# Fitting a minibinder to a charged site on CutA

A surface that mixes acidic, basic and greasy side chains poses an awkward chemical problem: a binder must cover the hydrocarbon without stranding a charge or bringing like charges together. This site on the divalent cation tolerance protein CutA, from Nanopusillaceae, set a largely acidic helix beside a tail containing lysines and isoleucines.

Target sequence: MIVIYLSVKNGDGINISRRILERKYAISIDIKKVETLYLEKDNIKEEDRELLIIKTREELFDKIEELIKEIYKNNIIEMYSINVDDANKDFLDLLEKETSIKKIKNA

Starting binder, 77 residues: NEREILRLMDRIREIAREQVREFARREGIRVRADMDMYELDDGVVGMIRVYDERGRERAVIRIFVDFNGNVQVRERQ

Predicted structure:
């Protein structure tokens, strides 16, 4: 499993999360309001954003990215993932059951 | 729709072979690869894990092919 960290515009987090979950690309998403400081041409800029913490399968990363590119017209702010080394079995079982992906046995 | 899925699986095997050969050539090593495939609503994704001779994972390659034949390939080391 992976965790995807996705920066979205302030106010967009709920609607984007609903679209991801409706397609079963993830099973849970935390939404955090954050203040982001970033560099722009040697200036420190500041803005309010929302951070989505998306719990999903590695196989679904590209589908989520495609969806976000569709919403933001290819202008994604920040999207990256980290691998999860371990998780509780019941959560891993739920993740497998409830996402829009089926393992092909004869691969 | 099973015929279409089998076709995409064959396409993924072809692309995977090319990607693994290119990785091995680029890194100057011998490799072994394992592949799992997964059905999605609009295509098939292949997950290829590339191992060196010591059995250490050196790369993961994701290959997505949709039913229209569009291909996305992503490599992570």
């Amino acid at each position: 499993m992976i965790v995807i960290y996705l920066s979205v515009k302030n106010g967009d987090g709920i609607n984007i999360s609903r679209r991801i979950l409706e397609r079963k690309y993830a099973i849970s998403i935390d939404i955090k309001k954050v203040e982001t400081l970033y560099l722009e041409k040697d200036n420190i800029k500041e803005e309010d954003r929302e951070l989505l913490i998306i719990k999903t399968r590695e196989e679904l990363f590209d589908k989520i990215e495609e969806l976000i590119k569709e919403i933001y017209k290819n202008n994604i702010i920040e999207m990256y993932s980290i691998n999860v080394d371990d998780a509780n079995k019941d959560f891993l079982d739920l993740l497998e059951k409830e996402t829009s992906i089926k393992k092909i046995k004869n691969a | 729709n099973e015929r279409e899925i089998l076709r995409l699986m064959d396409r993924i095997r072809e692309i995977a072979r090319e990607q693994v050969r290119e990785f091995a050539r680029r890194e100057g090593i011998r490799v072994r690869a394992d592949m799992d495939m997964y059905e999605l609503d609009d295509g098939v994704v292949g997950m290829i894990r590339v191992y060196d001779e010591r059995g250490r994972e050196r790369a993961v390659i994701r290959i997505f092919v949709d039913f229209n034949g569009n291909v996305q390939v992503r490599e992570r080391q």

All structures and binding effects here were computed, so however plausible, they remain unmeasured predictions.

The binder began with its first strand alongside the target's tail, while its other strands faced the target's helix. Each step made replacements in the reference, the best design up to that point, and was compared with it.

## 1. M37D + Q72Y

The binder bearing M37D + Q72Y was predicted to stick to the target less well than the reference. M37, in the first strand, had formed a backbone hydrogen bond with the target's I104 and rested against I104 and A107. Q72, in the fourth strand, had only grazed the target's D62 and E66. The variant had no reliable modelled placement and was dropped. A carboxylate would plausibly be unwelcome among those nonpolar groups, although the tyrosine may also have mattered.

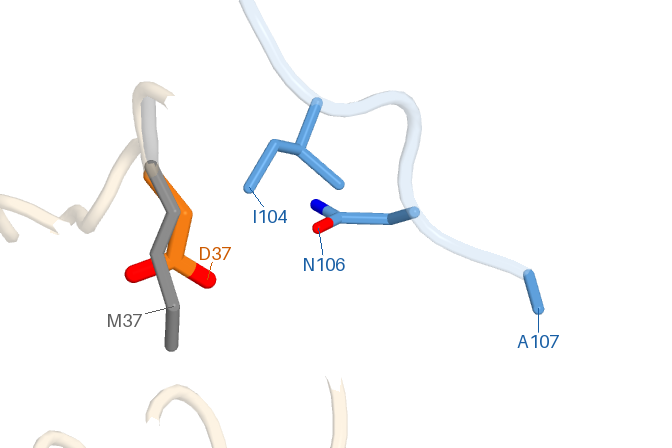
M37D beside the target's I104, N106 and A107, with the old side chain gray, the new one orange and target residues blue. The close-ups each come from a single predicted structure, whose polar contacts are dashed; the text goes by what most predictions agree on, which may be fewer bonds.

## 2. D36S + R76K

With D36S + R76K on the binder, predicted binding went up. In the first strand, serine gave up the salt bridge from D36 to the target's K103. In the fourth, lysine gave up the bridge from R76 to the target's E58 and only brushed E58 and N83. The binder's Q72 gained a hydrogen bond to the target's E66, but the contacts did not readily explain the improvement. This design became the reference.

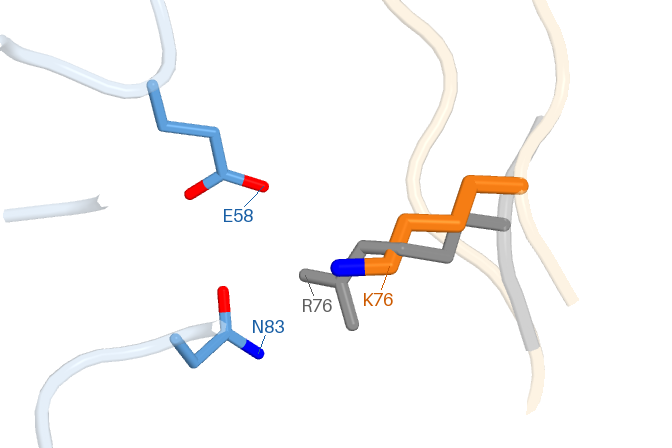
R76K near the target's E58 and N83.

## 3. I15V + Y38W

I'd call I15V + Y38W neutral for predicted binding. Position 15, in the binder's helix, had no lasting target contact with either residue. In the first strand, W38 lay against the target's E59, I101, K102 and K103, as tyrosine had, but lacked its hydrogen bond to E59. The broader ring may have compensated for that loss. Neither replacement was kept.

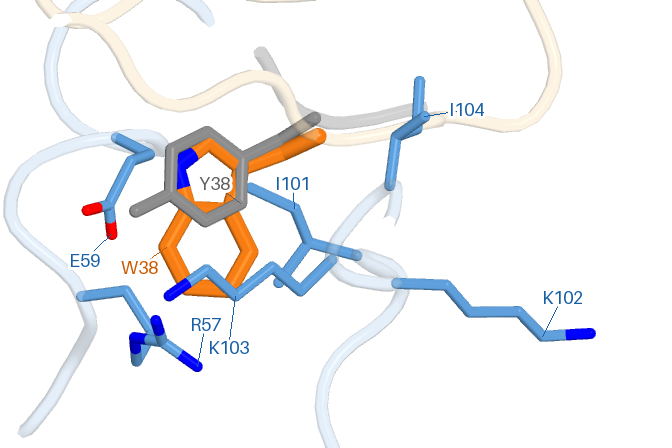
Y38W among the target's R57, E59 and I101 to I104.

## 4. E39I + R49L + V60I + R74N

Against the reference, E39I + R49L + V60I + R74N likely lost on binding, by a wide computed margin. All lay in the binder's sheet. E39 had hydrogen-bonded backbone to backbone with the target's K102 and leaned on I104. R49 and R74 had formed salt bridges with the target's E58 and E65, respectively, and V60 had skimmed E58. The variant could not be placed with confidence and was discarded. Removing positive charges opposite an acidic helix was a possible cause, though no replacement was tested alone.

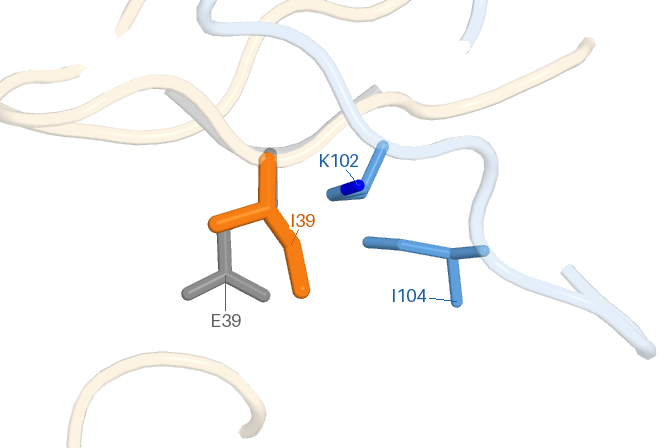
E39I beside the target's K102 and I104.

## 5. Y38W + L40F + D66N + K76R

The binder bearing Y38W + L40F + D66N + K76R was expected to hold the target better than the reference. W38 again kept tyrosine's neighbours without its hydrogen bond. Further along that strand, F40 reached the target's L60 as well as K63 and I101, which leucine had touched. In the third strand, D66 had made no stable contact, whereas N66 hydrogen-bonded to the target's E66. An amide can donate such a bond, while a carboxylate would repel glutamate. R76 recovered its salt bridge to the target's E58 and settled against N83.

Elsewhere, the binder's E39 gained a salt bridge to the target's K102, while its R49 lost one to E58 and its Q72 lost the bond to E66. Credit could not be divided among the replacements, and all entered the new reference.

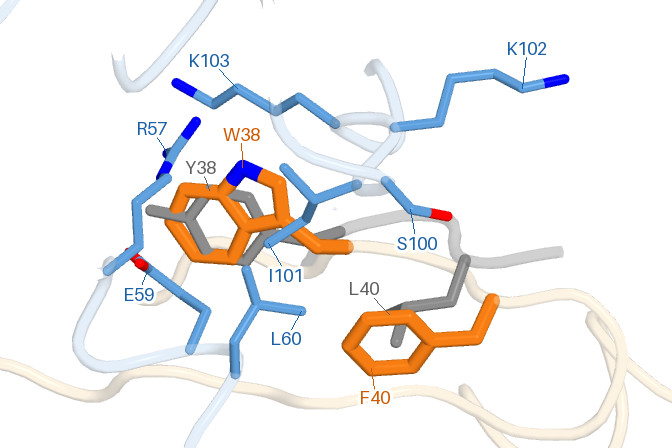
Y38W and L40F among the target's R57, E59, L60 and S100 to K103.

## 6. S36V + R76Q

S36V + R76Q sent predicted binding sharply down. S36 had made only glancing contact with the target's K103 and A107, whereas R76 had paired with the target's E58 and rested on N83. Glutamine can hydrogen-bond but cannot supply a positive charge, which may have contributed. With no trustworthy model of the complex, the cause stayed uncertain, and the reference stood.

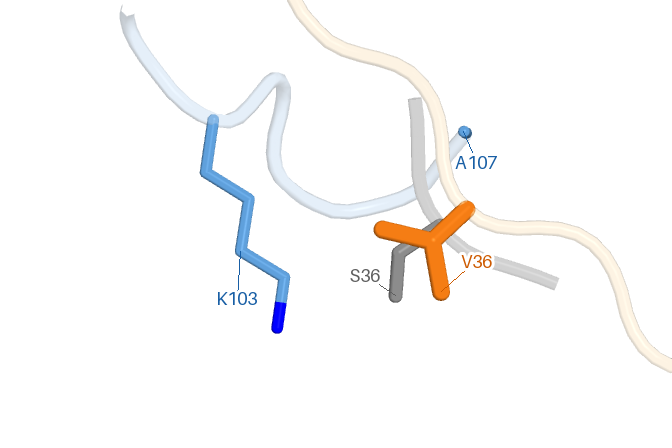
S36V near the target's K103 and A107.

## 7. R13I + R76Y

I'd call R13I + R76Y a heavy loser for predicted binding. R13, in the binder's helix, had just brushed the target's N106 and A107 at the end of the chain. Tyrosine at 76 again removed the charge facing the target's E58. No dependable binding geometry emerged, so either lost arginine could have mattered. The pair was rejected.

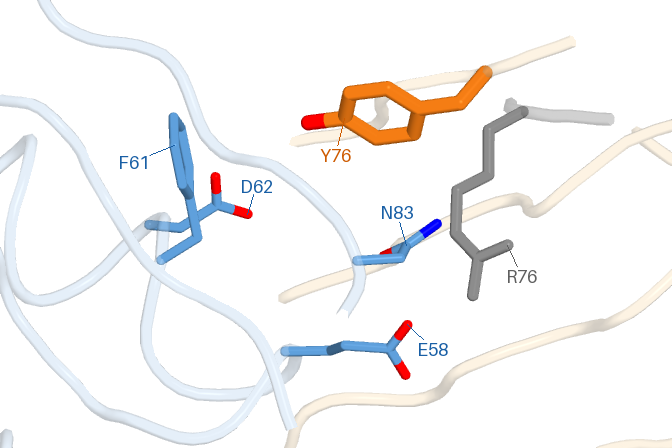
R76Y near the target's E58, F61, D62 and N83.

## 8. F40L + F64Y

Compared with the reference, F40L + F64Y likely lost on binding. L40 still met the target's K63 and I101 but fell short of L60. In the third strand, Y64 kept phenylalanine's contact with the target's D62 and K63 and exchanged packing against E66 for a hydrogen bond. The binder's D41 gained polar links to the target's Y25 and K63, while its E39 lost the salt bridge to K102. The new bonds apparently did not repay what was lost, and neither replacement was retained.

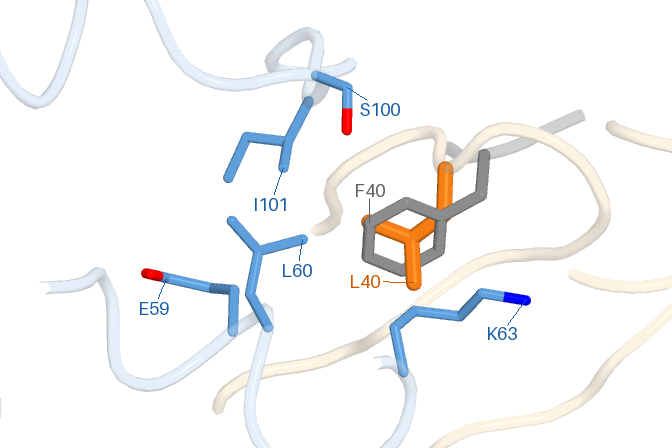
F40L among the target's E59, L60, K63, S100 and I101.

## 9. W38I + R62A

The binder bearing W38I + R62A was predicted to stick far less well than the reference. W38 had spanned the target's E59 and I101 to K103. R62, in the third strand, had lain against the target's F61 and formed a salt bridge with D62. Shrinking both plausibly removed broad coverage and a charge pair together, but the variant gave no reliable complex in which to check this. It was set aside.

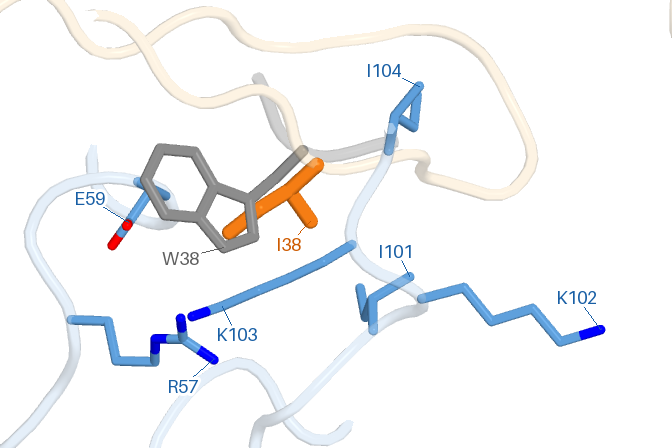
W38I among the target's R57, E59 and I101 to I104.

## 10. R13D + W38F + N66R + N70D

With R13D + W38F + N66R + N70D, computed binding fell steeply. D13 and the fourth-strand D70 lost their predecessors' faint contacts with the target's chain end and E66, respectively. F38 kept tryptophan's neighbours, and R66 turned the hydrogen bond to the target's E66 into a salt bridge. The binder's R49 and R74 also gained salt bridges, while its M37, V45 and F64 each lost some packing. Extra charge pairs therefore did not guarantee a better prediction, perhaps because exposed ones compete with water. The reference was unchanged.

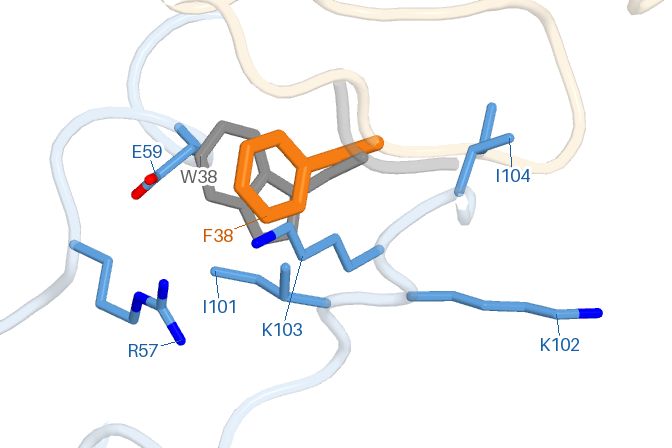
W38F among the target's R57, E59 and I101 to I104.

## 11. I5V + R13W

I'd call I5V + R13W a large loss for predicted binding. Both sat in the binder's helix. V5 skimmed the target's I104 as isoleucine had, and W13 grazed A107 but no longer N106. Elsewhere, the binder's E39 lost its hold on the side chain of the target's K102 and its F64 slipped off E66, while its R49 and R74 gained salt bridges. The small local changes did little to explain so large a drop. Both replacements were dropped.

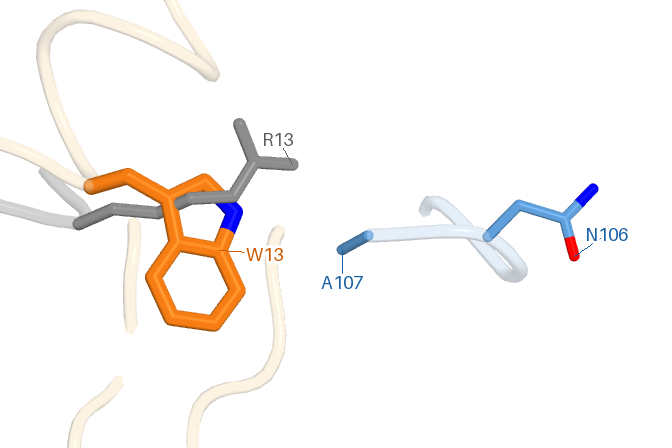
R13W near the target's N106 and A107.

## 12. W38Y + N66D

Against the reference, W38Y + N66D likely lost on binding, and heavily. Y38 regained its hydrogen bond to the target's E59, but D66 lost the one to the target's E66. The binder's E39 also lost its salt bridge to K102. Since exchanging tyrosine for tryptophan had been part of a neutral result in step 3, suspicion fell on placing a carboxylate near the target's glutamate. That remained an inference, as the surrounding sequence differed. W38 and N66 stayed.

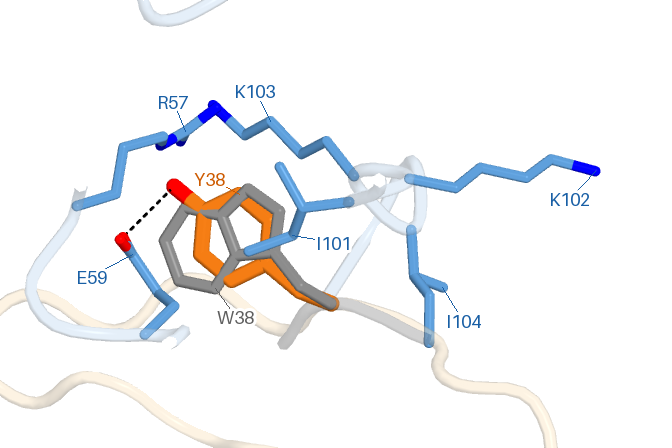
W38Y among the target's R57, E59 and I101 to I104.

## 13. R13A + F40Y

The binder bearing R13A + F40Y was expected to grip the target less well than the reference. A13 made no lasting contact with the target's chain end. Y40 kept phenylalanine's contacts with the target's L60, K63 and I101 and added a hydrogen bond to the backbone of E59. However, the binder's E39 lost its salt bridge to K102, and its F64 left E66. The hydroxyl may have shifted the fit, or the missing arginine may have been responsible. The pair was not kept.

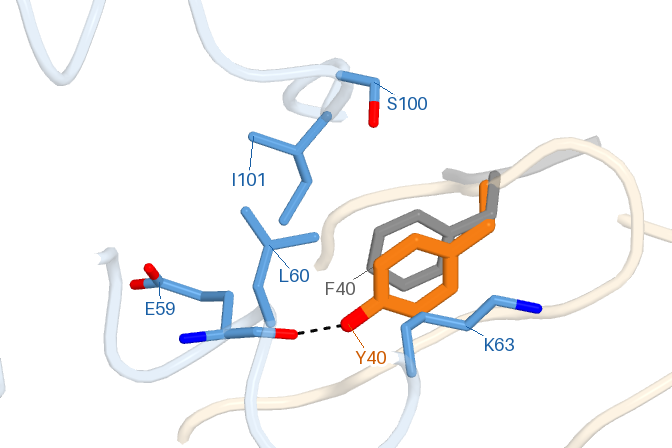
F40Y among the target's E59, L60, K63, S100 and I101.

## 14. R13M + R62A

R13M + R62A took predicted binding far below the reference. Methionine removed the charge near the target's chain end, and alanine was too short to replace R62 against the target's F61 and D62. As in step 9, which shared R62A, the complex could not be modelled with confidence. This suggested a role for R62 without isolating it, and both arginines were retained.

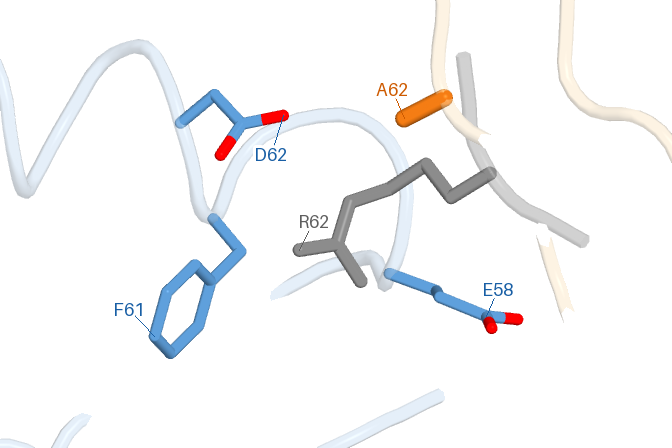
R62A near the target's E58, F61 and D62.

## 15. S36D + G43A

I'd call S36D + G43A a winner for predicted binding. Where serine had hardly reached the target's K103, D36 lay against it and restored the salt bridge. Position 43, in the second strand, made no stable target contact either way, though alanine might have stiffened the backbone. The charge pair was an appealing explanation, but removing it had accompanied a gain in step 2, so its value may have depended on context. This design became the reference.

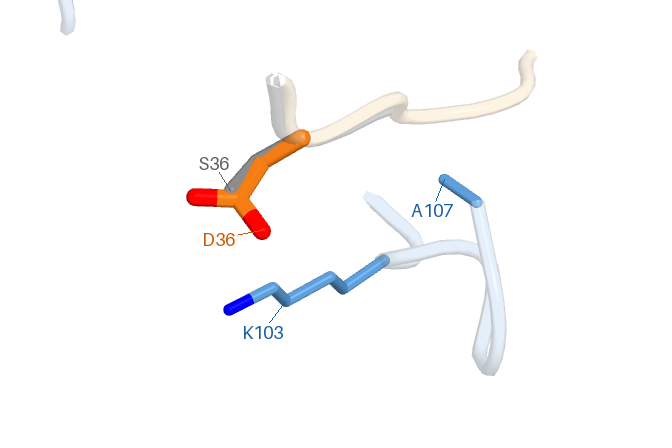
S36D near the target's K103 and A107.

## 16. W38I + M47H + R62Y + R76Y

Set against the reference, W38I + M47H + R62Y + R76Y likely lost on binding by a long way. I38 touched the target's E59 and I101 but missed K102 and K103. In the second strand, M47 had covered the target's E58 and E59, whereas H47 only grazed E59. Y62 lay against those glutamates and Y76 against the target's N83, but the arginines' salt bridges to D62 and E58 were gone. The binder's D36 also lost K103. New contacts from its R74 apparently could not make up for the thinner coverage and lost charges, and the variant was discarded.

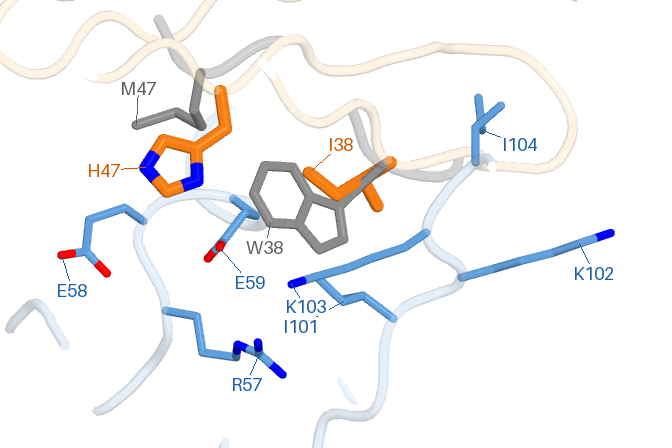
W38I and M47H among the target's R57 to E59 and I101 to I104.

## 17. Q19E + D41E

The binder bearing Q19E + D41E was predicted to stick about as well as the reference. Neither position 19, in the helix, nor position 41, in a loop, held any steady target contact before or after. The added charge and longer acid probably just met solvent. The reference stayed.

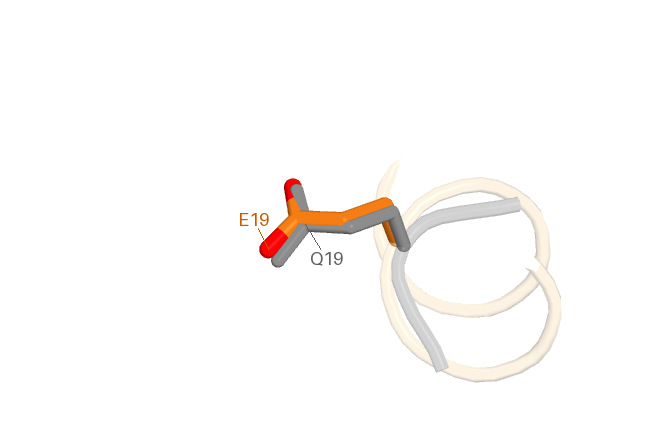
Q19E, with no target residue close enough to be drawn.

## 18. M37G + V44Y

With M37G + V44Y on the binder, predicted binding dropped a long way. G37 kept the backbone hydrogen bond to the target's I104 but lost methionine's packing against I104 and A107. In the second strand, Y44 pressed against I104, which valine had only skimmed, and the binder's E39 lost its salt bridge to K102. The ring apparently could not substitute for methionine, and flexible glycine may have loosened the strand. Neither was carried forward.

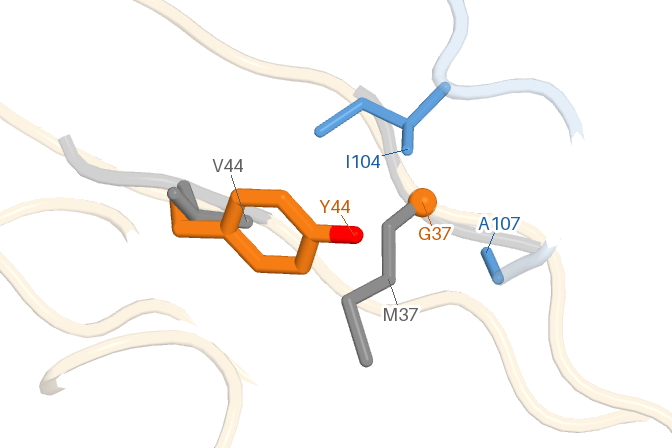
M37G and V44Y beside the target's I104 and A107.

## 19. V44M + R76S

I'd call V44M + R76S a severe loss for predicted binding. M44 made fuller contact with the target's I104 than valine had, but S76 reached neither E58 nor N83. The binder's R49 took up a salt bridge with E58, while its E39 lost the one to K102. Losing the long cation was a plausible cause, although extra bulk at 44 had also accompanied the previous drop. The pair was rejected.

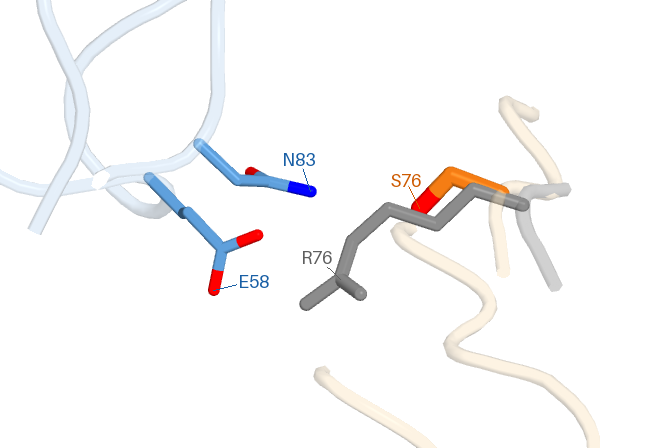
R76S near the target's E58 and N83.

## What the predictions favored

The best design came from step 15 and differed from the start by Y38W + L40F + G43A + D66N. It was predicted to bind far better than the starting binder, with a confidently modelled interface.

Final sequence: NEREILRLMDRIREIAREQVREFARREGIRVRADMDMWEFDDAVVGMIRVYDERGRERAVIRIFVNFNGNVQVRERQ

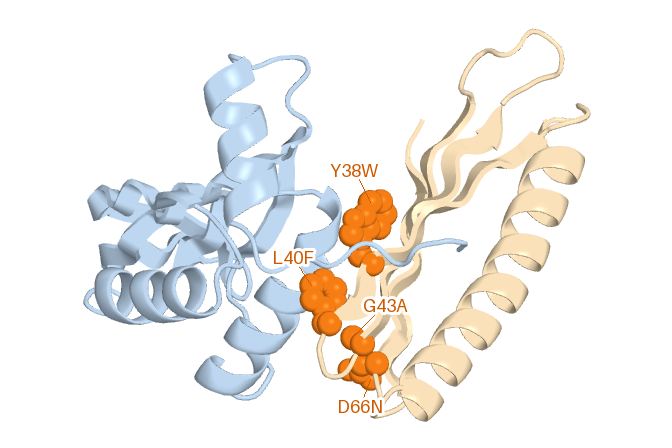
The whole final complex, with the target pale blue, the binder pale orange and side chains that differ from the start as orange spheres.

Along the target's tail, the predictions favored a binder strand paired through the backbones of M37 and E39, with methionine's nonpolar side chain covering the target's I104 and A107. They favored a large aromatic at binder position 38 across the target's E59 and I101 to K103, and phenylalanine at 40 against L60 and K63. Acids at binder positions 36 and 39 complemented the target's K103 and K102, although serine at 36 was tolerated.

Facing the target's helix, they favored arginine at binder position 62 for the target's F61 and D62, a long cation at 76 near E58, and a neutral hydrogen-bond donor at 66 for E66. The binder's M47 and F64 supplied packing, and its D42 paired with the target's K63. Arginine at binder position 13 was also worth keeping, since every variant replacing it fared worse despite its slight contacts.

The predictions argued against shrinking binder positions 37 and 38, neutralizing 62 or 76, enlarging 44, or returning an acid to 66. Because replacements always came in groups, these preferences were inferences, and an added hydrogen bond or salt bridge was never in itself a dependable sign of better predicted binding.